# A nanobody against ThiS, substitution by substitution

The surface covered here is an exposed patch of β-strand and loop running into the glycine-rich C-terminal tail of ThiS, a thiamine biosynthesis protein from Desulfosarcina alkanivorans. It mixes hydrophobic side chains with threonines and acidic residues.

Target sequence: MPGGVRGGGREAPLYSIGQLPLGAKIQGNGSVEETMDIQLNGRRTSVATGTTIGDLIRAKDLDPTTVVVERNLAIVASADWDRITLQGNDTLEILRFVGGG

Starting nanobody: QVQLQESGGGLVAAGGSLRLSCAASGNIYQILKWGWYRQAPGKERELVASILIDGSANYADSVKGRFTISRDNAKNTVYLAMASLKPEDTAVYYCAAIVRLPAPGGGGGLNARQYWGQGTQVTVSS

Modelled complex:
């Protein structure tokens, strides 16, 4: 089978941008950084290991003065967001008004 | 059950001032965020001001410098001090809150819910 037929299509099964967890990066060799699961607003969510609360808020384009963040049922002040790294199985609530308000 | 009740609306001449209050009652552990909304006839409801539990406040551009939101956590009450009122400020004003409910054994529960008041009319005559 020299140069005739190749396995695999143009979409490589090794990764898909739509399947990457929040905050994940594709490294230069095509691998995905290590991830972990948290509960975010009641839904299991994969994030890259080492993600801070601040990283998550920025990734969602949220204004820090409009949201309250609770981690494991404790309010986290916005000044502390960049120093708090999420841990596996953290429960994170980002609280904001629903319904355009 | 949590209820929000606005007060302080009324008729005022342009250039005048009013202070709205909204008190929350019921089964409340913490109020995480307060907001004031308004809806003029034929218009969509819009956020006027909000204040977080840490005191951070935000305002719509149309009211900046004229309105001040504040909160009294001991009374579970939010205020909207409105100055330099214009006829365009005429609307029904609604308070809203994100409330953390208590847990059965004490302390805060897992639930946070959004509640609305019934509204209070503010009319600014020209």

All structures and outcomes below are computed predictions, not measurements. Numbering is sequential along each chain, with no antibody scheme applied. Each step modifies the best design so far, called the reference.

## CDR1 and its neighbours

With phenylalanine in place of Leu32 and leucine in place of Gly35, the nanobody likely ranks far below the reference as a binder. In CDR1, Leu32 rests against target Ile75, and Gly35 grazes target Phe97. The variant has no reliable pose, so crowding by the larger side chains is only a guess.

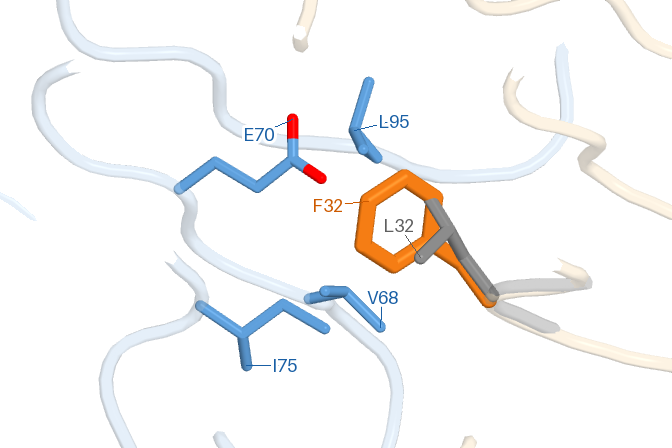
Phenylalanine at 32 overlaid on the reference pose near target Val68, Glu70, Ile75 and Leu95, with old side chains gray, new ones orange and target residues blue. Each close-up shows one of several predicted models, with close polar atoms joined by dashes; the discussion ignores those that don't recur across predictions.

One would expect a variant with methionine in place of Trp34 and glycine in place of Asn111 to bind about as tightly as the reference. The pose changes: position 34 loses its faint contact with target Phe97, while 111, in CDR3, picks one up. Neither seems to bear much load, and the reference stays.

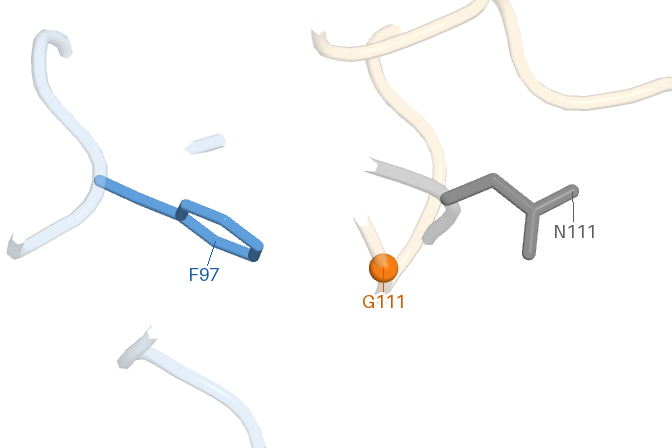
Glycine in place of Asn111 near target Phe97, with the old binder overlaid on the new pose.

With arginine in place of Lys33 and serine in place of Gly35, predicted binding falls sharply. Lys33 hydrogen-bonds to the backbone of target Thr66 and lies against Thr66 and Phe97. Keeping its charge is not enough to preserve a credible pose, though the serine could equally be responsible.

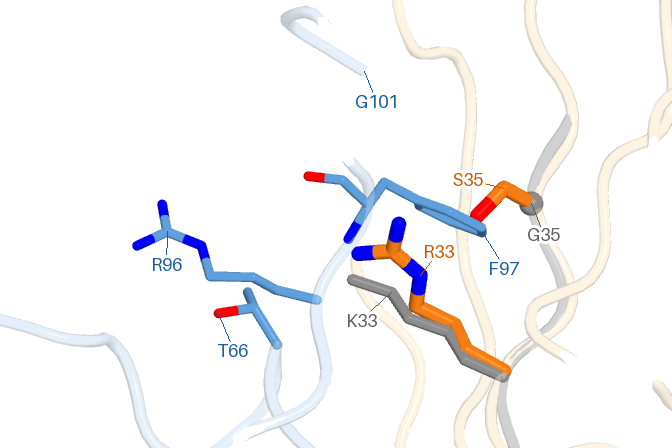
Arginine at 33 and serine at 35 overlaid on the reference pose near target Thr66, Arg96 and Phe97.

For threonine in place of Leu32 and aspartate in place of Asn58, modelled binding deteriorates badly, and the pose becomes uncertain. Asn58, in CDR2, hydrogen-bonds to target Thr65 and touches Thr66. Aspartate cannot donate a side-chain hydrogen bond and brings negative charge near target Asp63, a plausible liability.

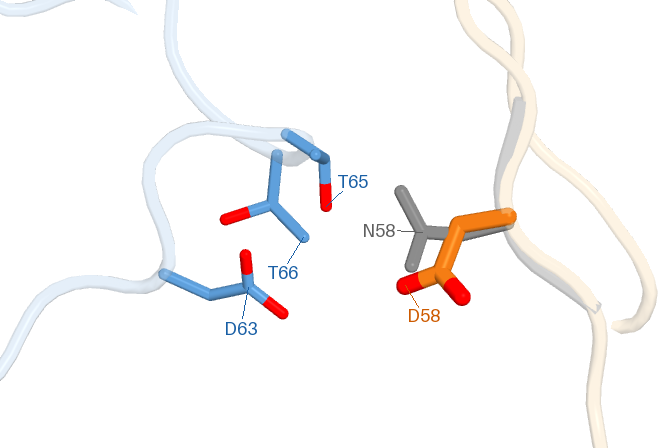
Aspartate at 58 overlaid on the reference pose near target Asp63, Thr65 and Thr66.

Aspartate in place of Lys33, asparagine in place of Ser50 and glutamine in place of Ile53 add up to a large predicted setback. Lys33 meets target Phe97, Ser50 brushes it, and Ile53 covers target Ile75. No dependable pose emerges, perhaps because the new polar groups suit these hydrophobic partners poorly.

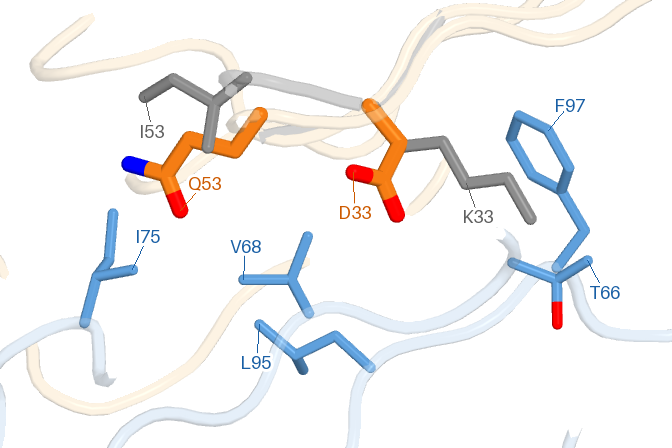
Aspartate at 33 and glutamine at 53 overlaid on the reference pose near target Thr66, Ile75 and Phe97.

## The loops around target Glu70 and Ile75

Modelling lysine in place of Leu32, valine in place of Ile53 and threonine in place of Arg100 puts the variant far below the reference, without a settled pose. Arg100, in CDR3, forms a salt bridge with target Glu70 and both touches Leu73 and hydrogen-bonds to its backbone. Threonine lacks that reach and charge, but both residues covering Ile75 change too.

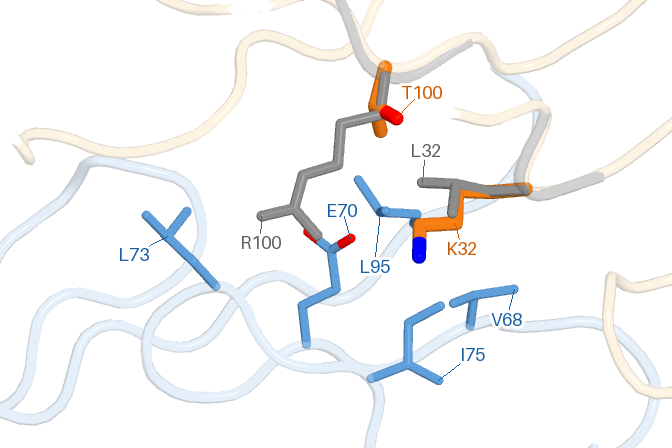
Lysine at 32 and threonine at 100 overlaid on the reference pose near target Glu70, Leu73 and Ile75.

With valine in place of both Leu32 and Ile98, the nanobody likely ranks below the reference, a plain drop this time. Ile98, in CDR3, sits against target Arg96 and Phe97. Shortening both side chains may loosen the packing, though there is no trustworthy pose to check.

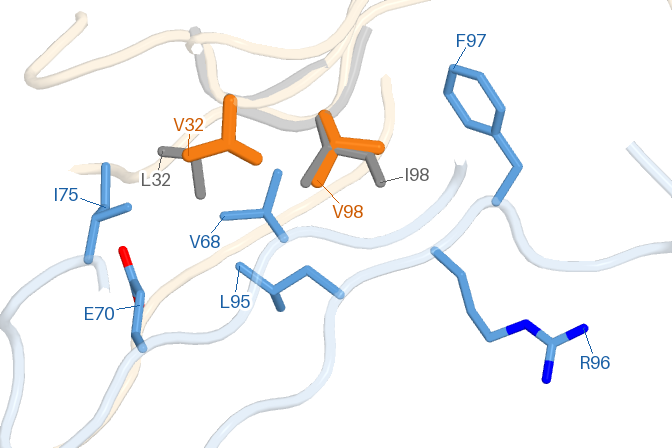
Valines at 32 and 98 overlaid on the reference pose near target Ile75, Arg96 and Phe97.

One would expect arginine in place of Ser56 to make binding much weaker. This CDR2 serine only skims target Thr65, yet the substitution alone leaves the model unable to place the nanobody reliably. The contacts do not explain so large an effect.

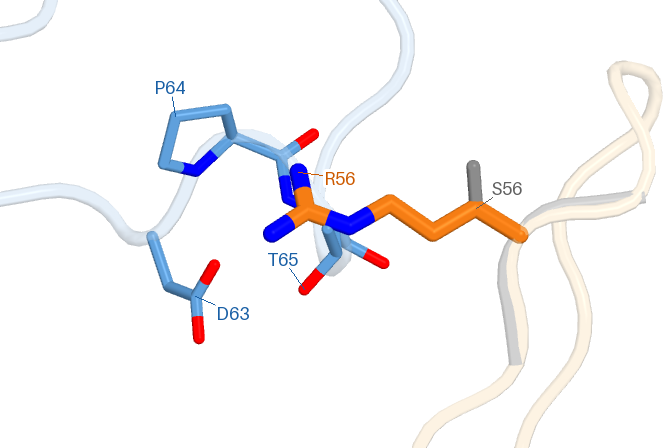
Arginine at 56 overlaid on the reference pose near target Asp63, Pro64 and Thr65.

With methionine in place of Gln30 and isoleucine in place of Leu32, predicted binding drops steeply. Gln30 lightly touches target Ile75, beside Leu32. Both replacements are hydrophobic, yet no convincing pose results, so adding grease near Ile75 does not seem sufficient.

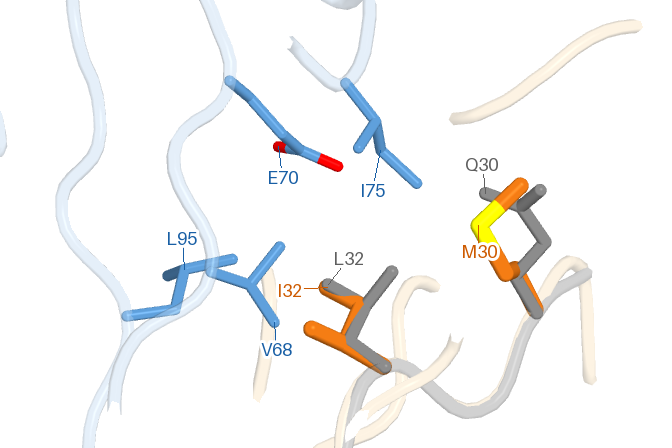
Methionine at 30 and isoleucine at 32 overlaid on the reference pose near target Glu70 and Ile75.

For tyrosine in place of Leu32 and leucine in place of Arg100, computed binding worsens greatly, with no reliable pose. Leucine could in principle pack against target Leu73, but it cannot replace the salt bridge to Glu70. The bulky tyrosine is a second suspect.

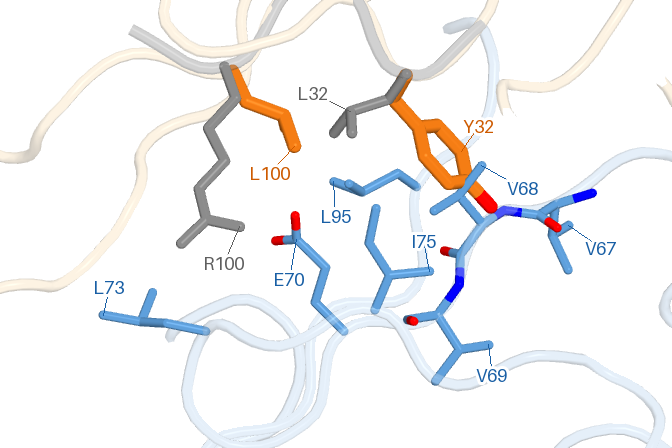
Tyrosine at 32 and leucine at 100 overlaid on the reference pose near target Glu70, Leu73 and Ile75.

## The hydrophobic middle, from target Val68 to Phe97

Tyrosine in place of Leu32, serine in place of Leu52 and asparagine in place of Arg100 amount to a major predicted loss. Leu52, in CDR2, lies along target Thr65, Thr66, Val67 and Val68, a stretch that serine is probably too small to cover. The charge at 100 goes as well, and the pose is unresolved.

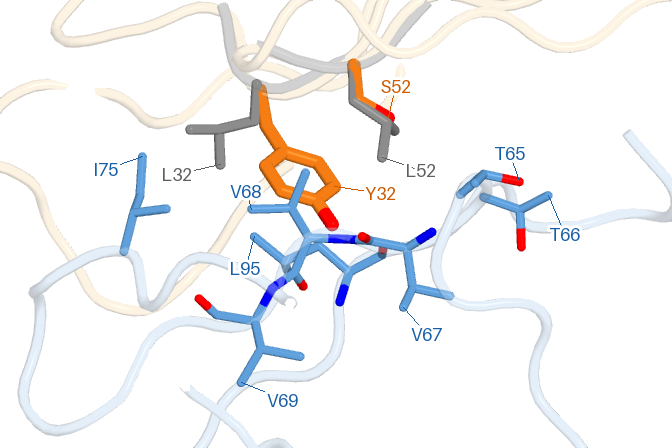
Tyrosine at 32 and serine at 52 overlaid on the reference pose near target Thr65 to Val68 and Ile75.

Modelling tryptophan in place of Leu32, proline in place of Lys33 and methionine in place of Ile98 puts the variant far below the reference. This disturbs the contacts with target Ile75, Thr66 and Phe97 at once, and proline may distort CDR1. Without a credible pose, the effects cannot be separated.

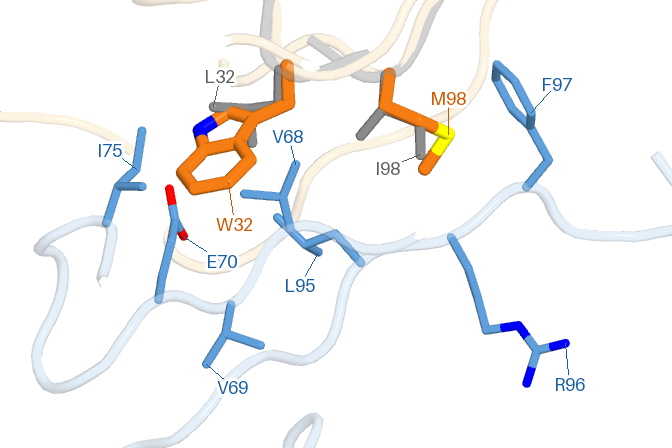
Tryptophan at 32 and methionine at 98 overlaid on the reference pose near target Ile75, Arg96 and Phe97.

With isoleucine in place of Lys33, the nanobody likely ranks far above the reference as a binder. Position 33 gives up its hydrogen bond to target Thr66 and nestles against Val68, Leu95 and Phe97. A branched hydrocarbon presumably suits this patch better than a charged group. The pose shifts, binder Ser50 closes on Phe97, and framework Tyr37 takes over from Gln114 in hydrogen-bonding to the target's Val98 backbone. This variant becomes the reference.

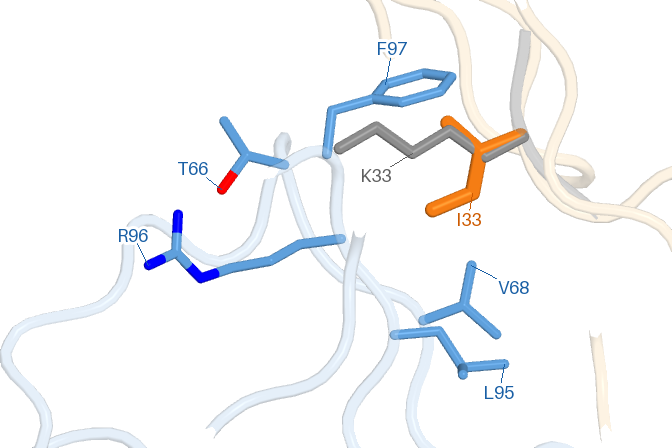
Isoleucine in place of Lys33 near target Thr66, Val68, Leu95 and Phe97, with the old binder overlaid on the new pose.

One would expect methionine in place of Trp34, together with valine in place of Ile53, to leave affinity about the same. Position 34 still just grazes target Phe97, and the shorter valine keeps only a light touch on Ile75. Binder Ile33 trades Leu95 for Arg96. Full contact at 53 appears dispensable here, but neither substitution is kept.

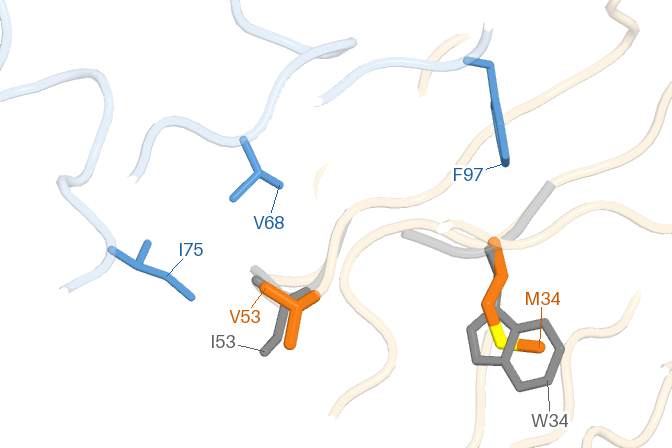
Valine at 53 and methionine at 34 near target Val68, Ile75 and Phe97.

## The acidic edges

With arginine in place of Gln30, predicted binding stays level. The arginine approaches target Glu70 and Ile75 but forms no salt bridge. Binder Arg100 gains one with Glu93, and Leu32 and Ile98 add packing, without a clear net benefit. The reference is unchanged.

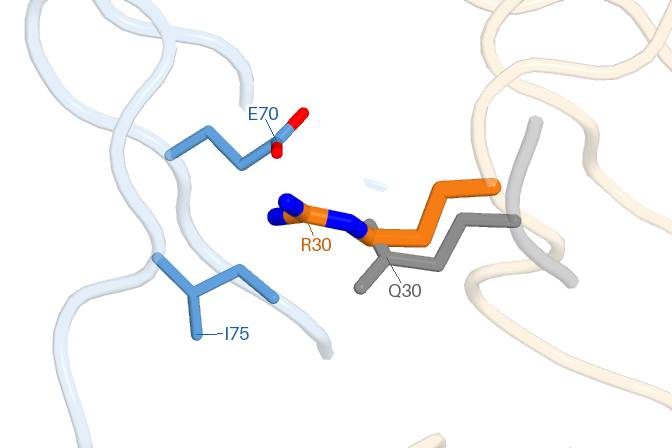
Arginine in place of Gln30 near target Glu70 and Ile75.

For valine in place of Gly35 and aspartate in place of Asn58, modelled binding deteriorates severely, and no firm pose remains. In this reference Asn58 hydrogen-bonds to target Asp63 as well as Thr65, so aspartate would probably be repelled. Valine may also crowd target Phe97.

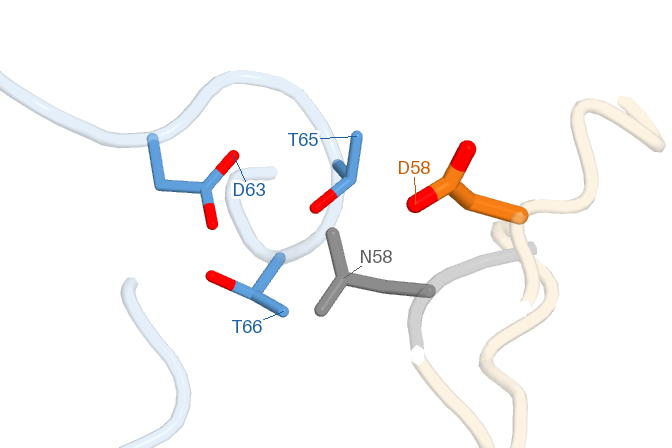
Aspartate in place of Asn58 near target Asp63, Thr65 and Thr66.

Arginine in place of Gln30 with methionine in place of Trp34 is a predicted improvement. Arg30 now makes a salt bridge with target Glu70 and packs against Ile75, while binder Leu32 gains Glu70 and Leu95. Met34 still hardly touches Phe97. Since arginine alone was neutral, methionine may help indirectly by letting CDR1 settle differently. Both are carried forward.

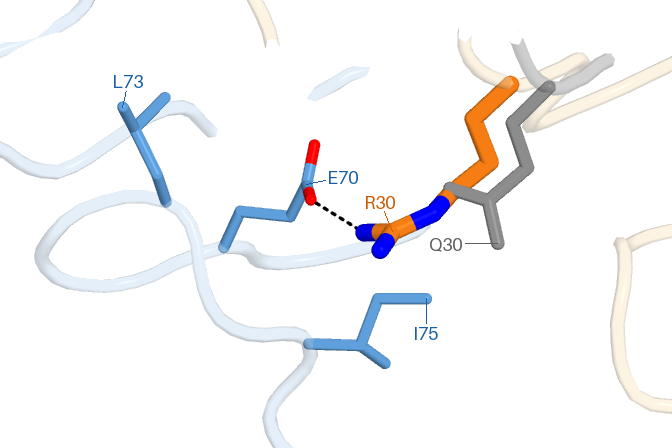
Arginine in place of Gln30 near target Glu70, Leu73 and Ile75.

Modelling alanine in place of Leu32, lysine in place of Asn58 and arginine in place of Pro102 puts the variant above the reference. Ala32 leaves target Glu70, Ile75 and Leu95 for Val68, perhaps making room for binder Arg30, which adds a hydrogen bond to the Leu73 backbone. Lys58 swaps the asparagine's hydrogen bonds for a salt bridge with target Asp63. Position 102, in CDR3, has no lasting contact before or after. All three enter the reference, and none can be credited alone.

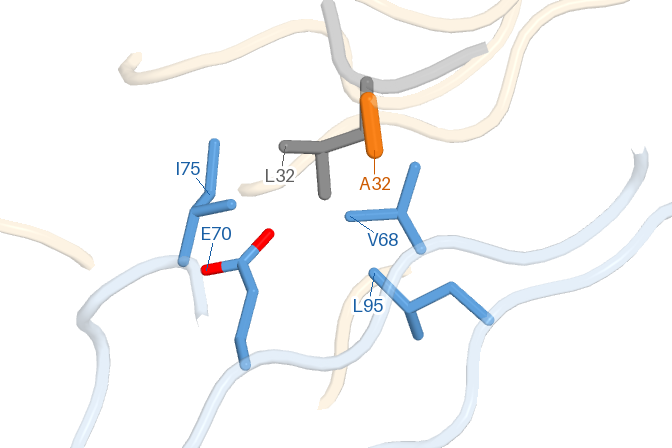
Alanine in place of Leu32 near target Val68, Glu70, Ile75 and Leu95.

With leucine in place of Ala32, leucine in place of Ile53 and tyrosine in place of Arg100, the nanobody likely ranks far below the reference. Leu32 still meets target Val68, but Leu53 loses Ile75. Tyr100 hydrogen-bonds to Glu70 and touches Leu95, where arginine had salt bridges to Glu70 and Glu93. Binder Arg30 also loses Glu70 and Leu73. The lost charge pairing probably outweighs the new packing from binder Ser56 and Leu110.

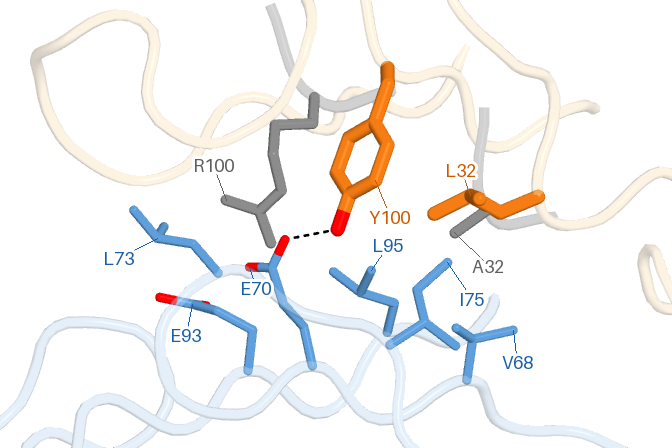
Tyrosine at 100 and leucine at 32 near target Val68, Glu70, Glu93 and Leu95.

## What this surface asks of a binder

The best design carries Arg30, Ala32, Ile33, Met34, Lys58 and Arg102. Its modelled interface is confident, and it is predicted to bind far better than the starting nanobody.

Final sequence: QVQLQESGGGLVAAGGSLRLSCAASGNIYRIAIMGWYRQAPGKERELVASILIDGSAKYADSVKGRFTISRDNAKNTVYLAMASLKPEDTAVYYCAAIVRLRAPGGGGGLNARQYWGQGTQVTVSS

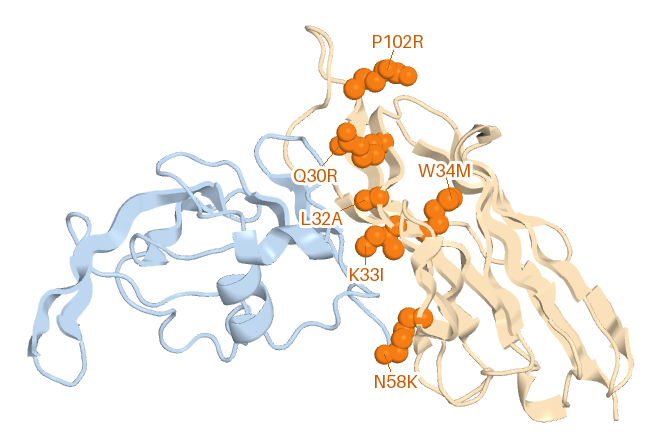
The final complex, target pale blue and binder pale orange, with side chains that differ from the start as orange spheres.

The predictions favor a hydrophobic centre over target Val68, Leu95 and Phe97. Isoleucine at binder position 33 has the clearest support, as the only substitution that helps on its own. Binder Leu52 and Ile98 flank it, while Tyr37, Leu47, Ser50 and Ala96 surround Phe97. Tyr37, Gln114 and Arg45 hydrogen-bond to the backbone of the target's tail.

At the edges, the predictions favor long, positive side chains facing the target's acids: Arg30 at Glu70, Arg100 at Glu70 and Glu93, and Lys58 at Asp63. Alanine fits at 32 in that setting.

They argue against arginine at 56 and, less firmly because these changes always come with others, against aspartate at 58, an aromatic at 32, replacing Gly35 or giving up Arg100.